How do you grip a patch of protein where greasy side chains sit right beside charged ones? The site on this target, a stress-response A/B barrel domain-containing protein from an unclassified Desulfotomaculum, mixes leucines and isoleucines with lysines, arginine and aspartates. A binder has to cover the former without stranding the latter away from water or a partner.

The target sequence is: MIVHCVMFKWKPDAPKEDIARDFEELRALKPKIKSIREIYCGENFSQYGRGYTHAVIVFTDDIAGLDEFRNHPDHIVVAKRILSMKEALMSVDIDTDAPFEK

The starting binder is a nanobody: QVQLVESGGGLVQAGGSLKVSCAASGRTEDIGTVAWFRQAPGKEREFVSGIDFDGITYYADSVKGRFTISRDNTKNTVSLQMDSLKPEDTAVYYCAAVLLGPSYIGRPERYAYWGQGTQVTVSS

The predicted pose of the binder on its target:
């Protein structure tokens, strides 16, 4: 199983209402994109967030499913708006079944 | 709605240099990650280099330290400077683009737009 996590830091002028709308649209992708096993979107309430205020976490069966999600037309529409507002992002992709390299 | 056109290929002697360029037109806002792939006769298409939306660069081990990828967003071009060329670098070089790169940047089936390719030939 793949866990895809992206955290976002926004430009100072990014409208909070637009960010909220776009993250609701990300939540709404689950029924539209079959490769999404689960999707969680939320505001970061951690004191350790270092200015990263929003995250999306996606679960897929495999890397092919992750790639289908990332490039799905409905995701791309939202992603273009998000990318225009972000100052920075961090991405973590893990395979829950992969052994650690020794 | 996006067109990619490669240029700058040609014939060069081993140890020489070439610069290939990928010019994008159409809906260029649909482009975030750009990658170069190459295909030699009888071989599979392989990843060479890529540059993501944030400008982070990636290189295949076989070209690292010899090739340099760069992007000029004002001209919508991505260039690959190829130095210290070897006969093994002989291939058709393709540029490919997508808004969000695949989880592994070297997966060609996940790129939405492809150029027609430019031939690079390195003679000994």
């Amino acid at each position: 199983m793949i866990v895809h996590c992206v955290m976002f830091k926004w430009k100072p002028d990014a409208p909070k209402e637009d960010i909220a709308r776009d993250f609701e649209e990300l939540r709404a992708l689950k029924p539209k994109i079959k490769s999404i096993r689960e999707i969680y979107c939320g505001e970061n309430f951690s004191q350790y967030g270092r200015g990263y205020t929003h995250a999306v976490i996606v679960f897929t069966d495999d890397i092919a499913g992750l790639d289908e999600f990332r490039n799905h037309p409905d995701h791309i529409v939202v992603a273009k708006r998000i990318l225009s507002m972000k100052e920075a992002l961090m991405s973590v992709d893990i395979d829950t079944d992969a052994p650690f390299e020794k | 709605q996006v067109q990619l056109v490669e240029s700058g290929g040609g014939l060069v002697q081993a140890g020489g240099s070439l610069k290939v360029s990928c010019a994008a037109s159409g809906r260029t806002e649909d482009i975030g990650t750009v990658a170069w792939f190459r295909q030699a006769p009888g071989k599979e298409r392989e990843f060479v280099s890529g540059i993501d939306f944030d400008g982070i660069t990636y290189y295949a081990d076989s070209v690292k330290g010899r090739f340099t990828i760069s992007r000029d967003n004002t001209k919508n071009t991505v260039s690959l400077q190829m130095d210290s060329l070897k006969p093994e670098d002989t291939a058709v070089y393709y540029c490919a683009a997508v808004l969000l790169g695949p989880s592994y940047i070297g997966r060609p089936e996940r790129y939405a737009y492809w150029g027609q390719g430019t031939q690079v030939t390195v003679s000994s």

Residues are numbered sequentially along each chain, not by an antibody scheme. Nothing here is measured: the structures are computed, and every effect on binding reflects how a structure prediction model judges the interface.

At the start, the binder's L99 and L100, in its CDR3 loop, lie against a target helix bearing I76, A79, K80 and L83. Binder residues D30, D54 and R110 form salt bridges with the target's K80, K86 and D67, respectively. Each mutant is made from the best design so far, the incumbent, and compared with it.

What does Y104R, a swap from aromatic to positive in CDR3, do? Predicted binding is essentially unchanged, and the starting design stays. The tyrosine has no consistent contact with the target, and the arginine only grazes the target's I63, so neither seems to contribute much.

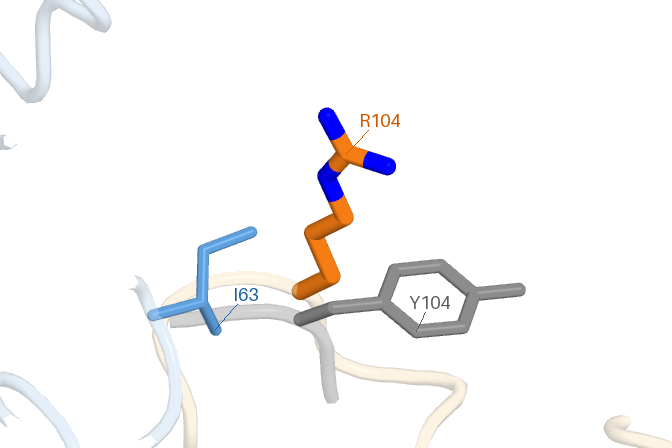
Y104R is shown with the old side chain in gray, the new one in orange and the target's I63 in blue. These views use one predicted model apiece and draw its polar contacts as dashes; the text follows the consensus of the predictions, so the two can differ.

How does T33V in CDR1 fare? It ranks better and becomes the incumbent. Valine is about the size of threonine, with a methyl in place of the hydroxyl. Neither residue keeps contact with the target, so the contacts do not explain the gain, though an effect on the binder's own loops is possible.

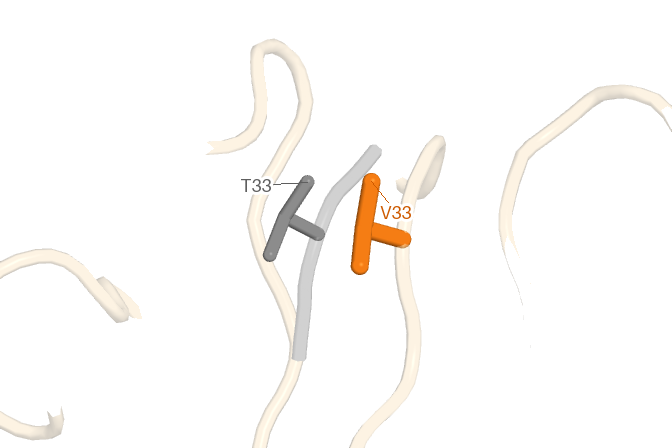
T33V is shown with no target residue near enough to draw.

What happens with D54N/P102S, which alters CDR2 and CDR3 together? This mutant is far less likely to bind, by the model, which can no longer place it reliably on the target. In the incumbent, D54 pairs with the target's K86, while P102 brushes the target's R70. Losing the charge or loosening a proline-stiffened loop could be responsible, and the two cannot be separated here.

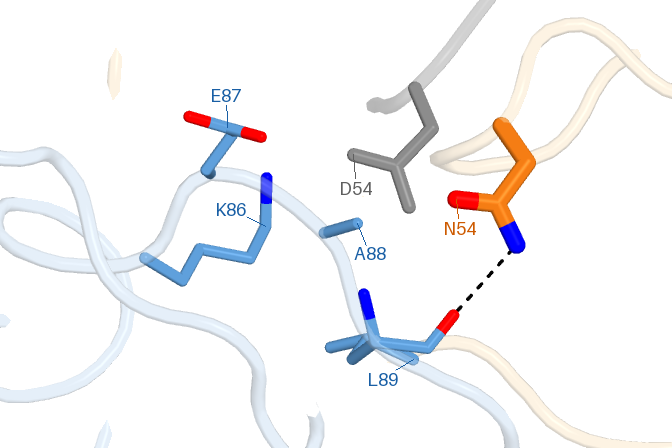
D54N is shown beside the target's K86, E87, A88 and L89.

And L99W, which puts a large ring into CDR3? It is a poorer predicted binder. Tryptophan keeps leucine's contacts with the target's I76, K80 and L83 and adds A79. Farther along the loop, however, the binder's S103 leaves the target's D93 for L66 and D67, suggesting that the extra bulk changes how CDR3 sits.

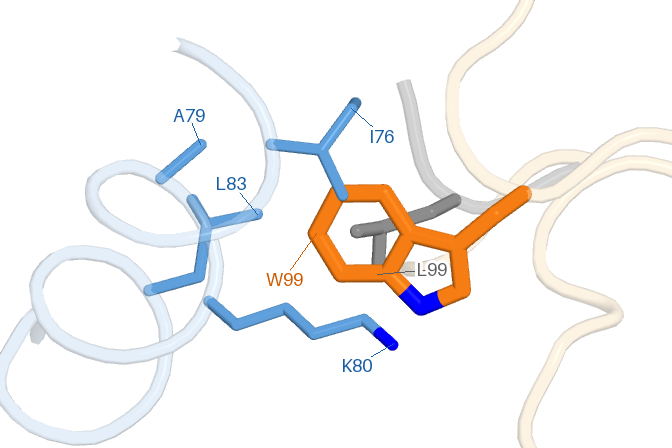
L99W is shown with the target's I76, A79, K80 and L83.

What comes of shortening a CDR3 side chain with R110S? Predicted binding is improved, and the substitution joins T33V in the incumbent. Arginine's salt bridge to the target's D67 and hydrogen bond to its N71 give way to a hydrogen bond from serine to D67. The binder's R107 also settles against the target's I63. A small polar residue may satisfy the aspartate while leaving that neighbor room.

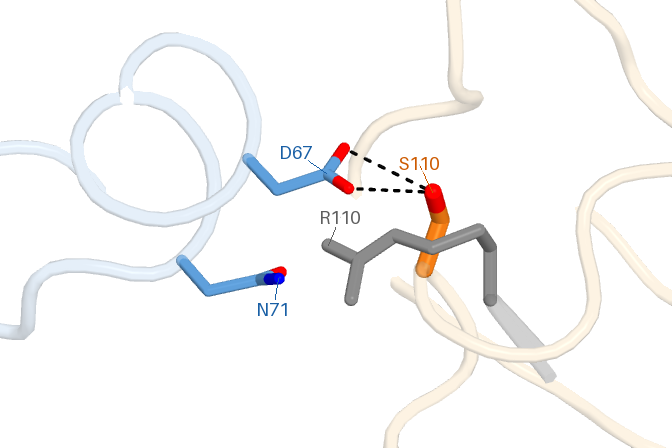
R110S is shown near the target's D67 and N71.

How does the model treat L99D, an acid in place of a leucine? The mutant ranks worse. Aspartate forms a salt bridge with the target's K80 and still touches I76, but gives up leucine's packing against K80 and L83. Elsewhere, the binder's F53 and L100 lose contact with the target's K86 and R70, respectively. The new charge pair apparently does not repay the lost hydrophobic cover.

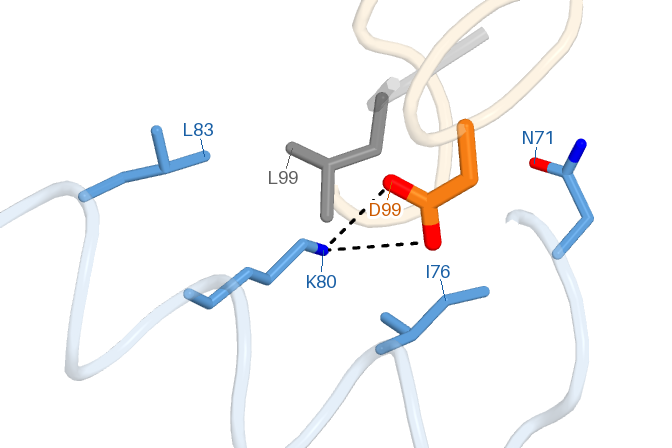
L99D is shown among the target's N71, I76, K80 and L83.

What about a larger aromatic in CDR2, through F53W? Predicted binding stays about level, so the incumbent keeps its phenylalanine. That ring rests against the target's K86 and L89, whereas tryptophan only skims L83. The contacts alone do not explain why this costs so little.

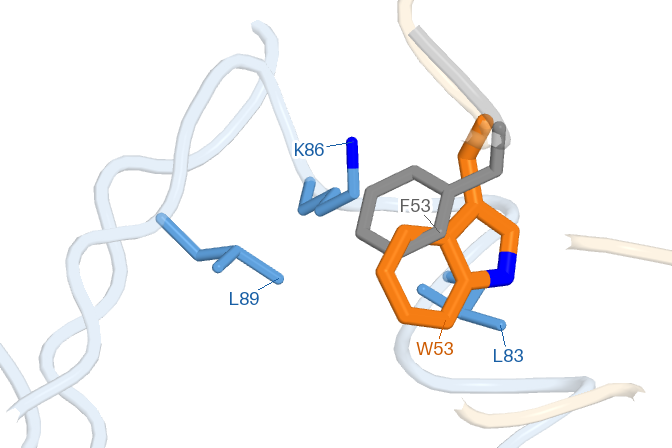
F53W is shown with the target's L83, K86 and L89.

Does L100Y in CDR3 make a difference? It makes a far poorer predicted binder. Leucine nestles against the target's R70, I76 and A79, while tyrosine lies against H75 and L83 instead. The longer, flatter side chain with its polar tip probably cannot fit where the branched leucine does.

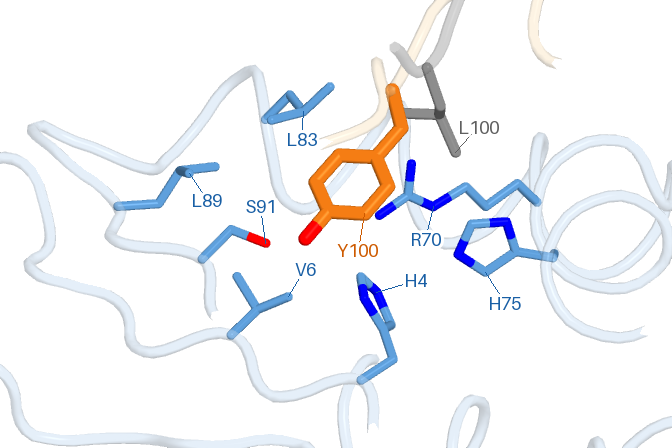
L100Y is shown with target residues including R70, H75, L83 and L89.

What is the effect of G101Y, one position along? Predicted binding is sharply reduced. Glycine's backbone hydrogen bond to the target's R70 disappears, and tyrosine makes only glancing contact with R70 and L89. The binder's L100 and S103 also lose their hold on that arginine, although its P102 gains a backbone bond there. This stretch of loop seems to depend on glycine's small size or backbone freedom.

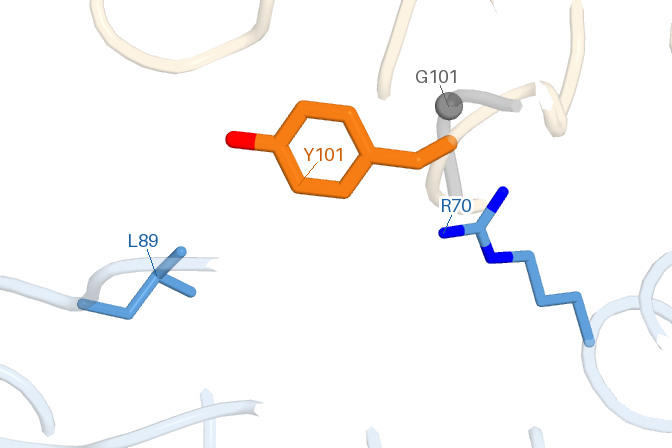
G101Y is shown next to the target's R70 and L89.

Where does S103H, also in CDR3, land? It ranks about the same and is not carried forward. Serine hydrogen bonds to the target's R70 and D93. Histidine drops those bonds but stays against D93 and reaches the target's I63, so added packing may offset the lost polar contacts.

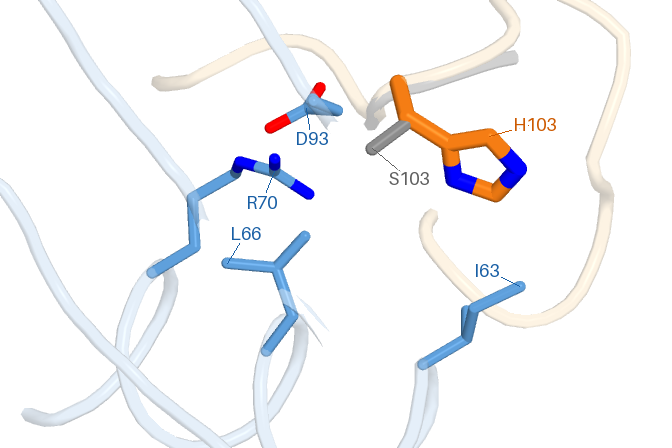
S103H is shown with the target's I63, L66, R70 and D93.

What follows from the CDR3 pair V98Q/P102Y? By the model, binding becomes much less likely. Glutamine loses valine's faint contact with the target's N71. Where proline lightly touches the target's D67 and R70, tyrosine leans on L83 and L89 and bonds to R70 through its backbone. The binder shifts on the target, breaking the links from its G101 to the target's R70 and from its S103 to the target's D93. That rearrangement may outweigh the new contacts, but neither substitution can be blamed alone.

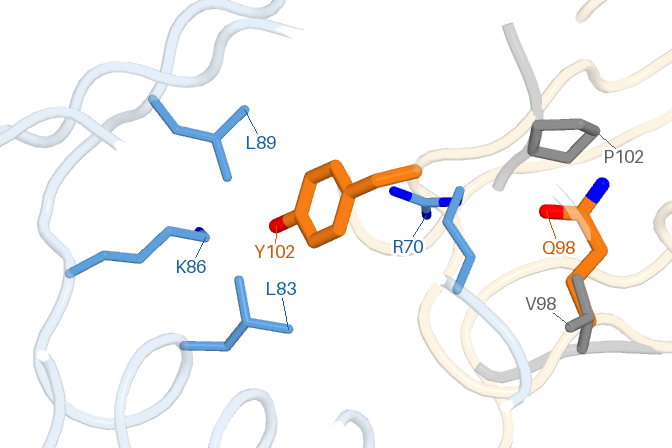
V98Q/P102Y is shown with the target's R70, L83, K86 and L89, and with the old binder overlaid on the new pose.

What if R107G removes a CDR3 side chain altogether? The mutant ranks far worse, and the model finds no convincing way to dock it. In the incumbent, the arginine lies against the target's I63 and forms a salt bridge with D67, a natural match for adjacent greasy and acidic residues. Glycine can do neither and may also make the loop floppier.

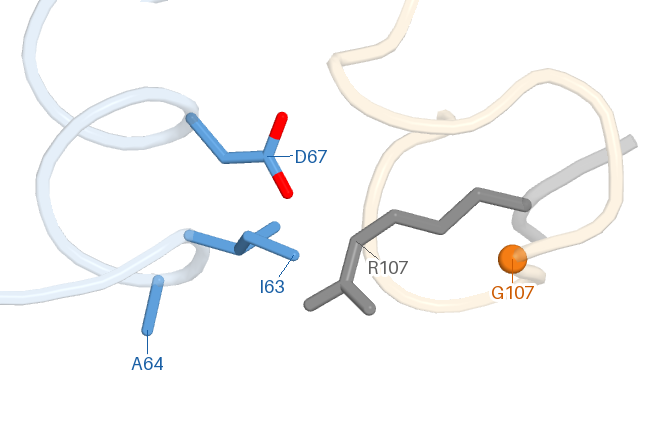
R107G is shown near the target's I63, A64 and D67.

How does R27I/S110I, with an isoleucine in both CDR1 and CDR3, compare? Predicted binding falls steeply. R27I removes a positive charge from beside the target's K80, which in principle relieves repulsion, and leaves no lasting contact. S110I replaces the hydrogen bond to the target's D67 with nonpolar contact. The binder also loses the bonds from S103 to the target's R70 and D93, and the contact from R107 to the target's I63. Covering an aspartate without a polar partner is a plausible cost, though this pair does not isolate it.

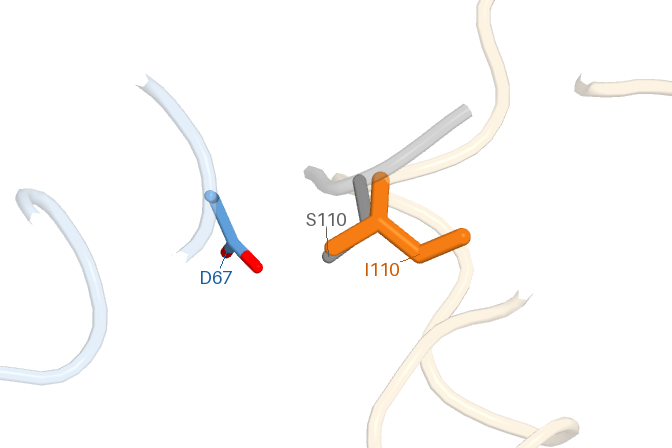
S110I is shown beside the target's D67.

What does F53W/S110R do, revisiting the tryptophan while restoring the original arginine? It is a better predicted binder and takes over as the incumbent. Where phenylalanine touches the target's K86 and L89, tryptophan now spans L83 and L89 and makes a backbone hydrogen bond to K86. The binder's D54 gains contact with the target's A88 and a hydrogen bond to the backbone of L89. Binder R110 recovers its salt bridge to target D67, while binder R107 leaves target I63.

Tryptophan alone makes little difference, and with F53 in place serine outranks arginine at 110. The two positions therefore appear coupled, perhaps through how the whole binder sits.

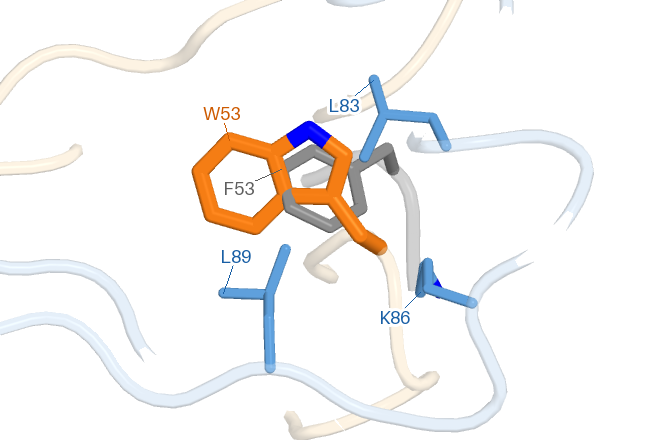
F53W, made together with S110R, is shown with the target's L83, K86 and L89.

How much does the extra methylene of D54E matter? This mutant is much less likely to bind, according to the model. Glutamate keeps the salt bridge to the target's K86, the contact with A88 and the bond to the L89 backbone, so the contacts offer no explanation. The longer side chain might have to strain to reach the same partners.

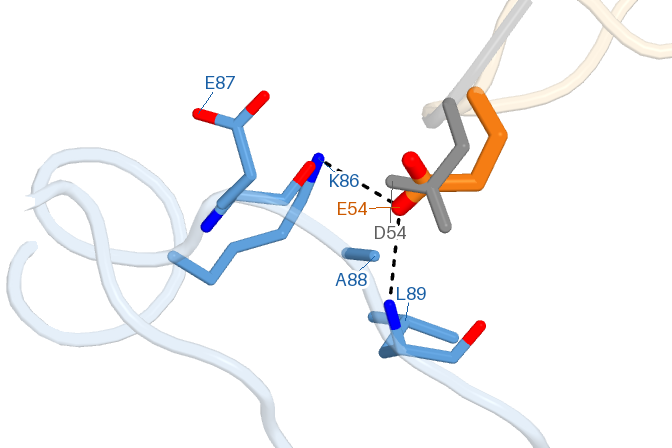
D54E is shown alongside the target's K86, E87, A88 and L89.

And R110I, made on its own? It ranks far below the incumbent. Isoleucine still touches the target's D67 but cannot form the salt bridge, and the binder's W53 loses its backbone bond to the target's K86. Since serine and arginine each serve in an incumbent, the likely requirement at 110 is a polar partner for the aspartate.

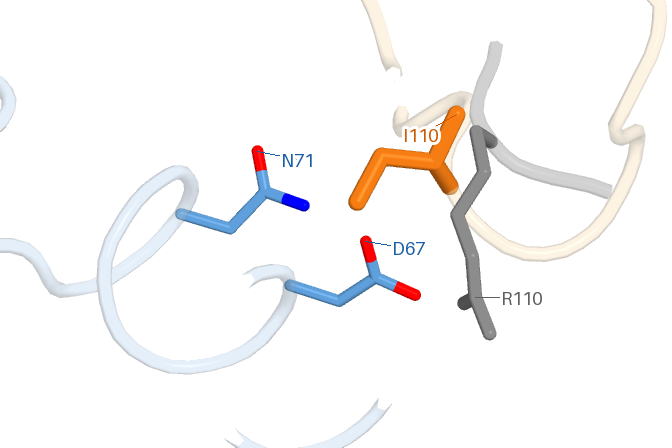
R110I is shown with the target's D67 and N71.

What does a positive charge do in L99R? Predicted binding is greatly reduced. Arginine keeps leucine's contact with the target's I76 but loses K80 and L83, and the binder's W53 lets go of the target's K86 and L89. New contacts farther along CDR3 do not compensate. A charged group is probably a poor substitute on this greasy patch, especially near a lysine of like charge.

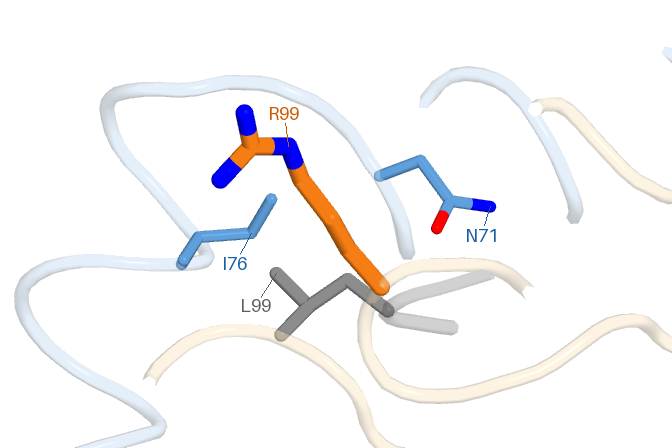
L99R is shown with the target's N71 and I76, and with the old binder overlaid on the new pose.

The best design overall is T33V/F53W, with position 110 back to its original arginine. It ranks far better than the start, although the model is only moderately confident in its interface.

Its sequence is: QVQLVESGGGLVQAGGSLKVSCAASGRTEDIGVVAWFRQAPGKEREFVSGIDWDGITYYADSVKGRFTISRDNTKNTVSLQMDSLKPEDTAVYYCAAVLLGPSYIGRPERYAYWGQGTQVTVSS

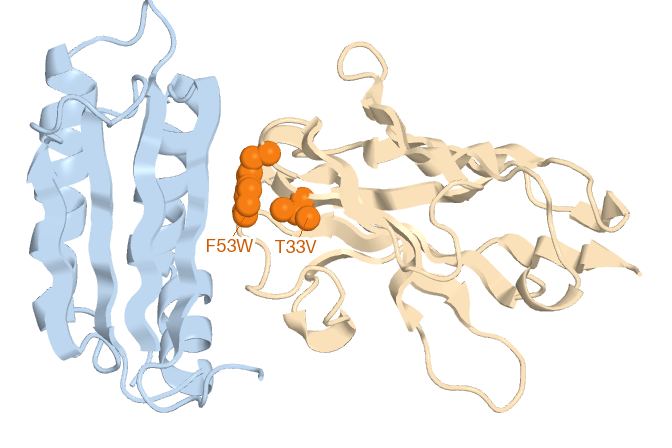
The whole final complex is shown with the target in pale blue, the binder in pale orange and the side chains that differ from the start as orange spheres.

The predictions favor a binder that covers the target's I76, A79 and L83 with medium-sized aliphatic side chains. Leucine at binder position 99 outranks a large ring and either charge, and leucine at 100 far outranks tyrosine. Next to them, glycine at 101 offers its backbone to the target's R70. In CDR2, the preference is for tryptophan at 53, over the target's L83 and L89, provided it comes with arginine at 110.

Around that core, the model favors polar partners for the target's charges: a short aspartate at binder position 54 for K86, and arginine or, depending on context, serine at 110 for D67. The binder's D30 pairs with the target's K80 but is untested. Valine at 33 is favored for reasons the contacts do not reveal, and R107 is best kept, given how glycine fares there. Positions 103 and 104 tolerate the substitutions tried. The things to avoid are extra bulk at binder positions 99 to 101, charge at 99, a longer acid at 54 and a purely greasy side chain against the target's D67.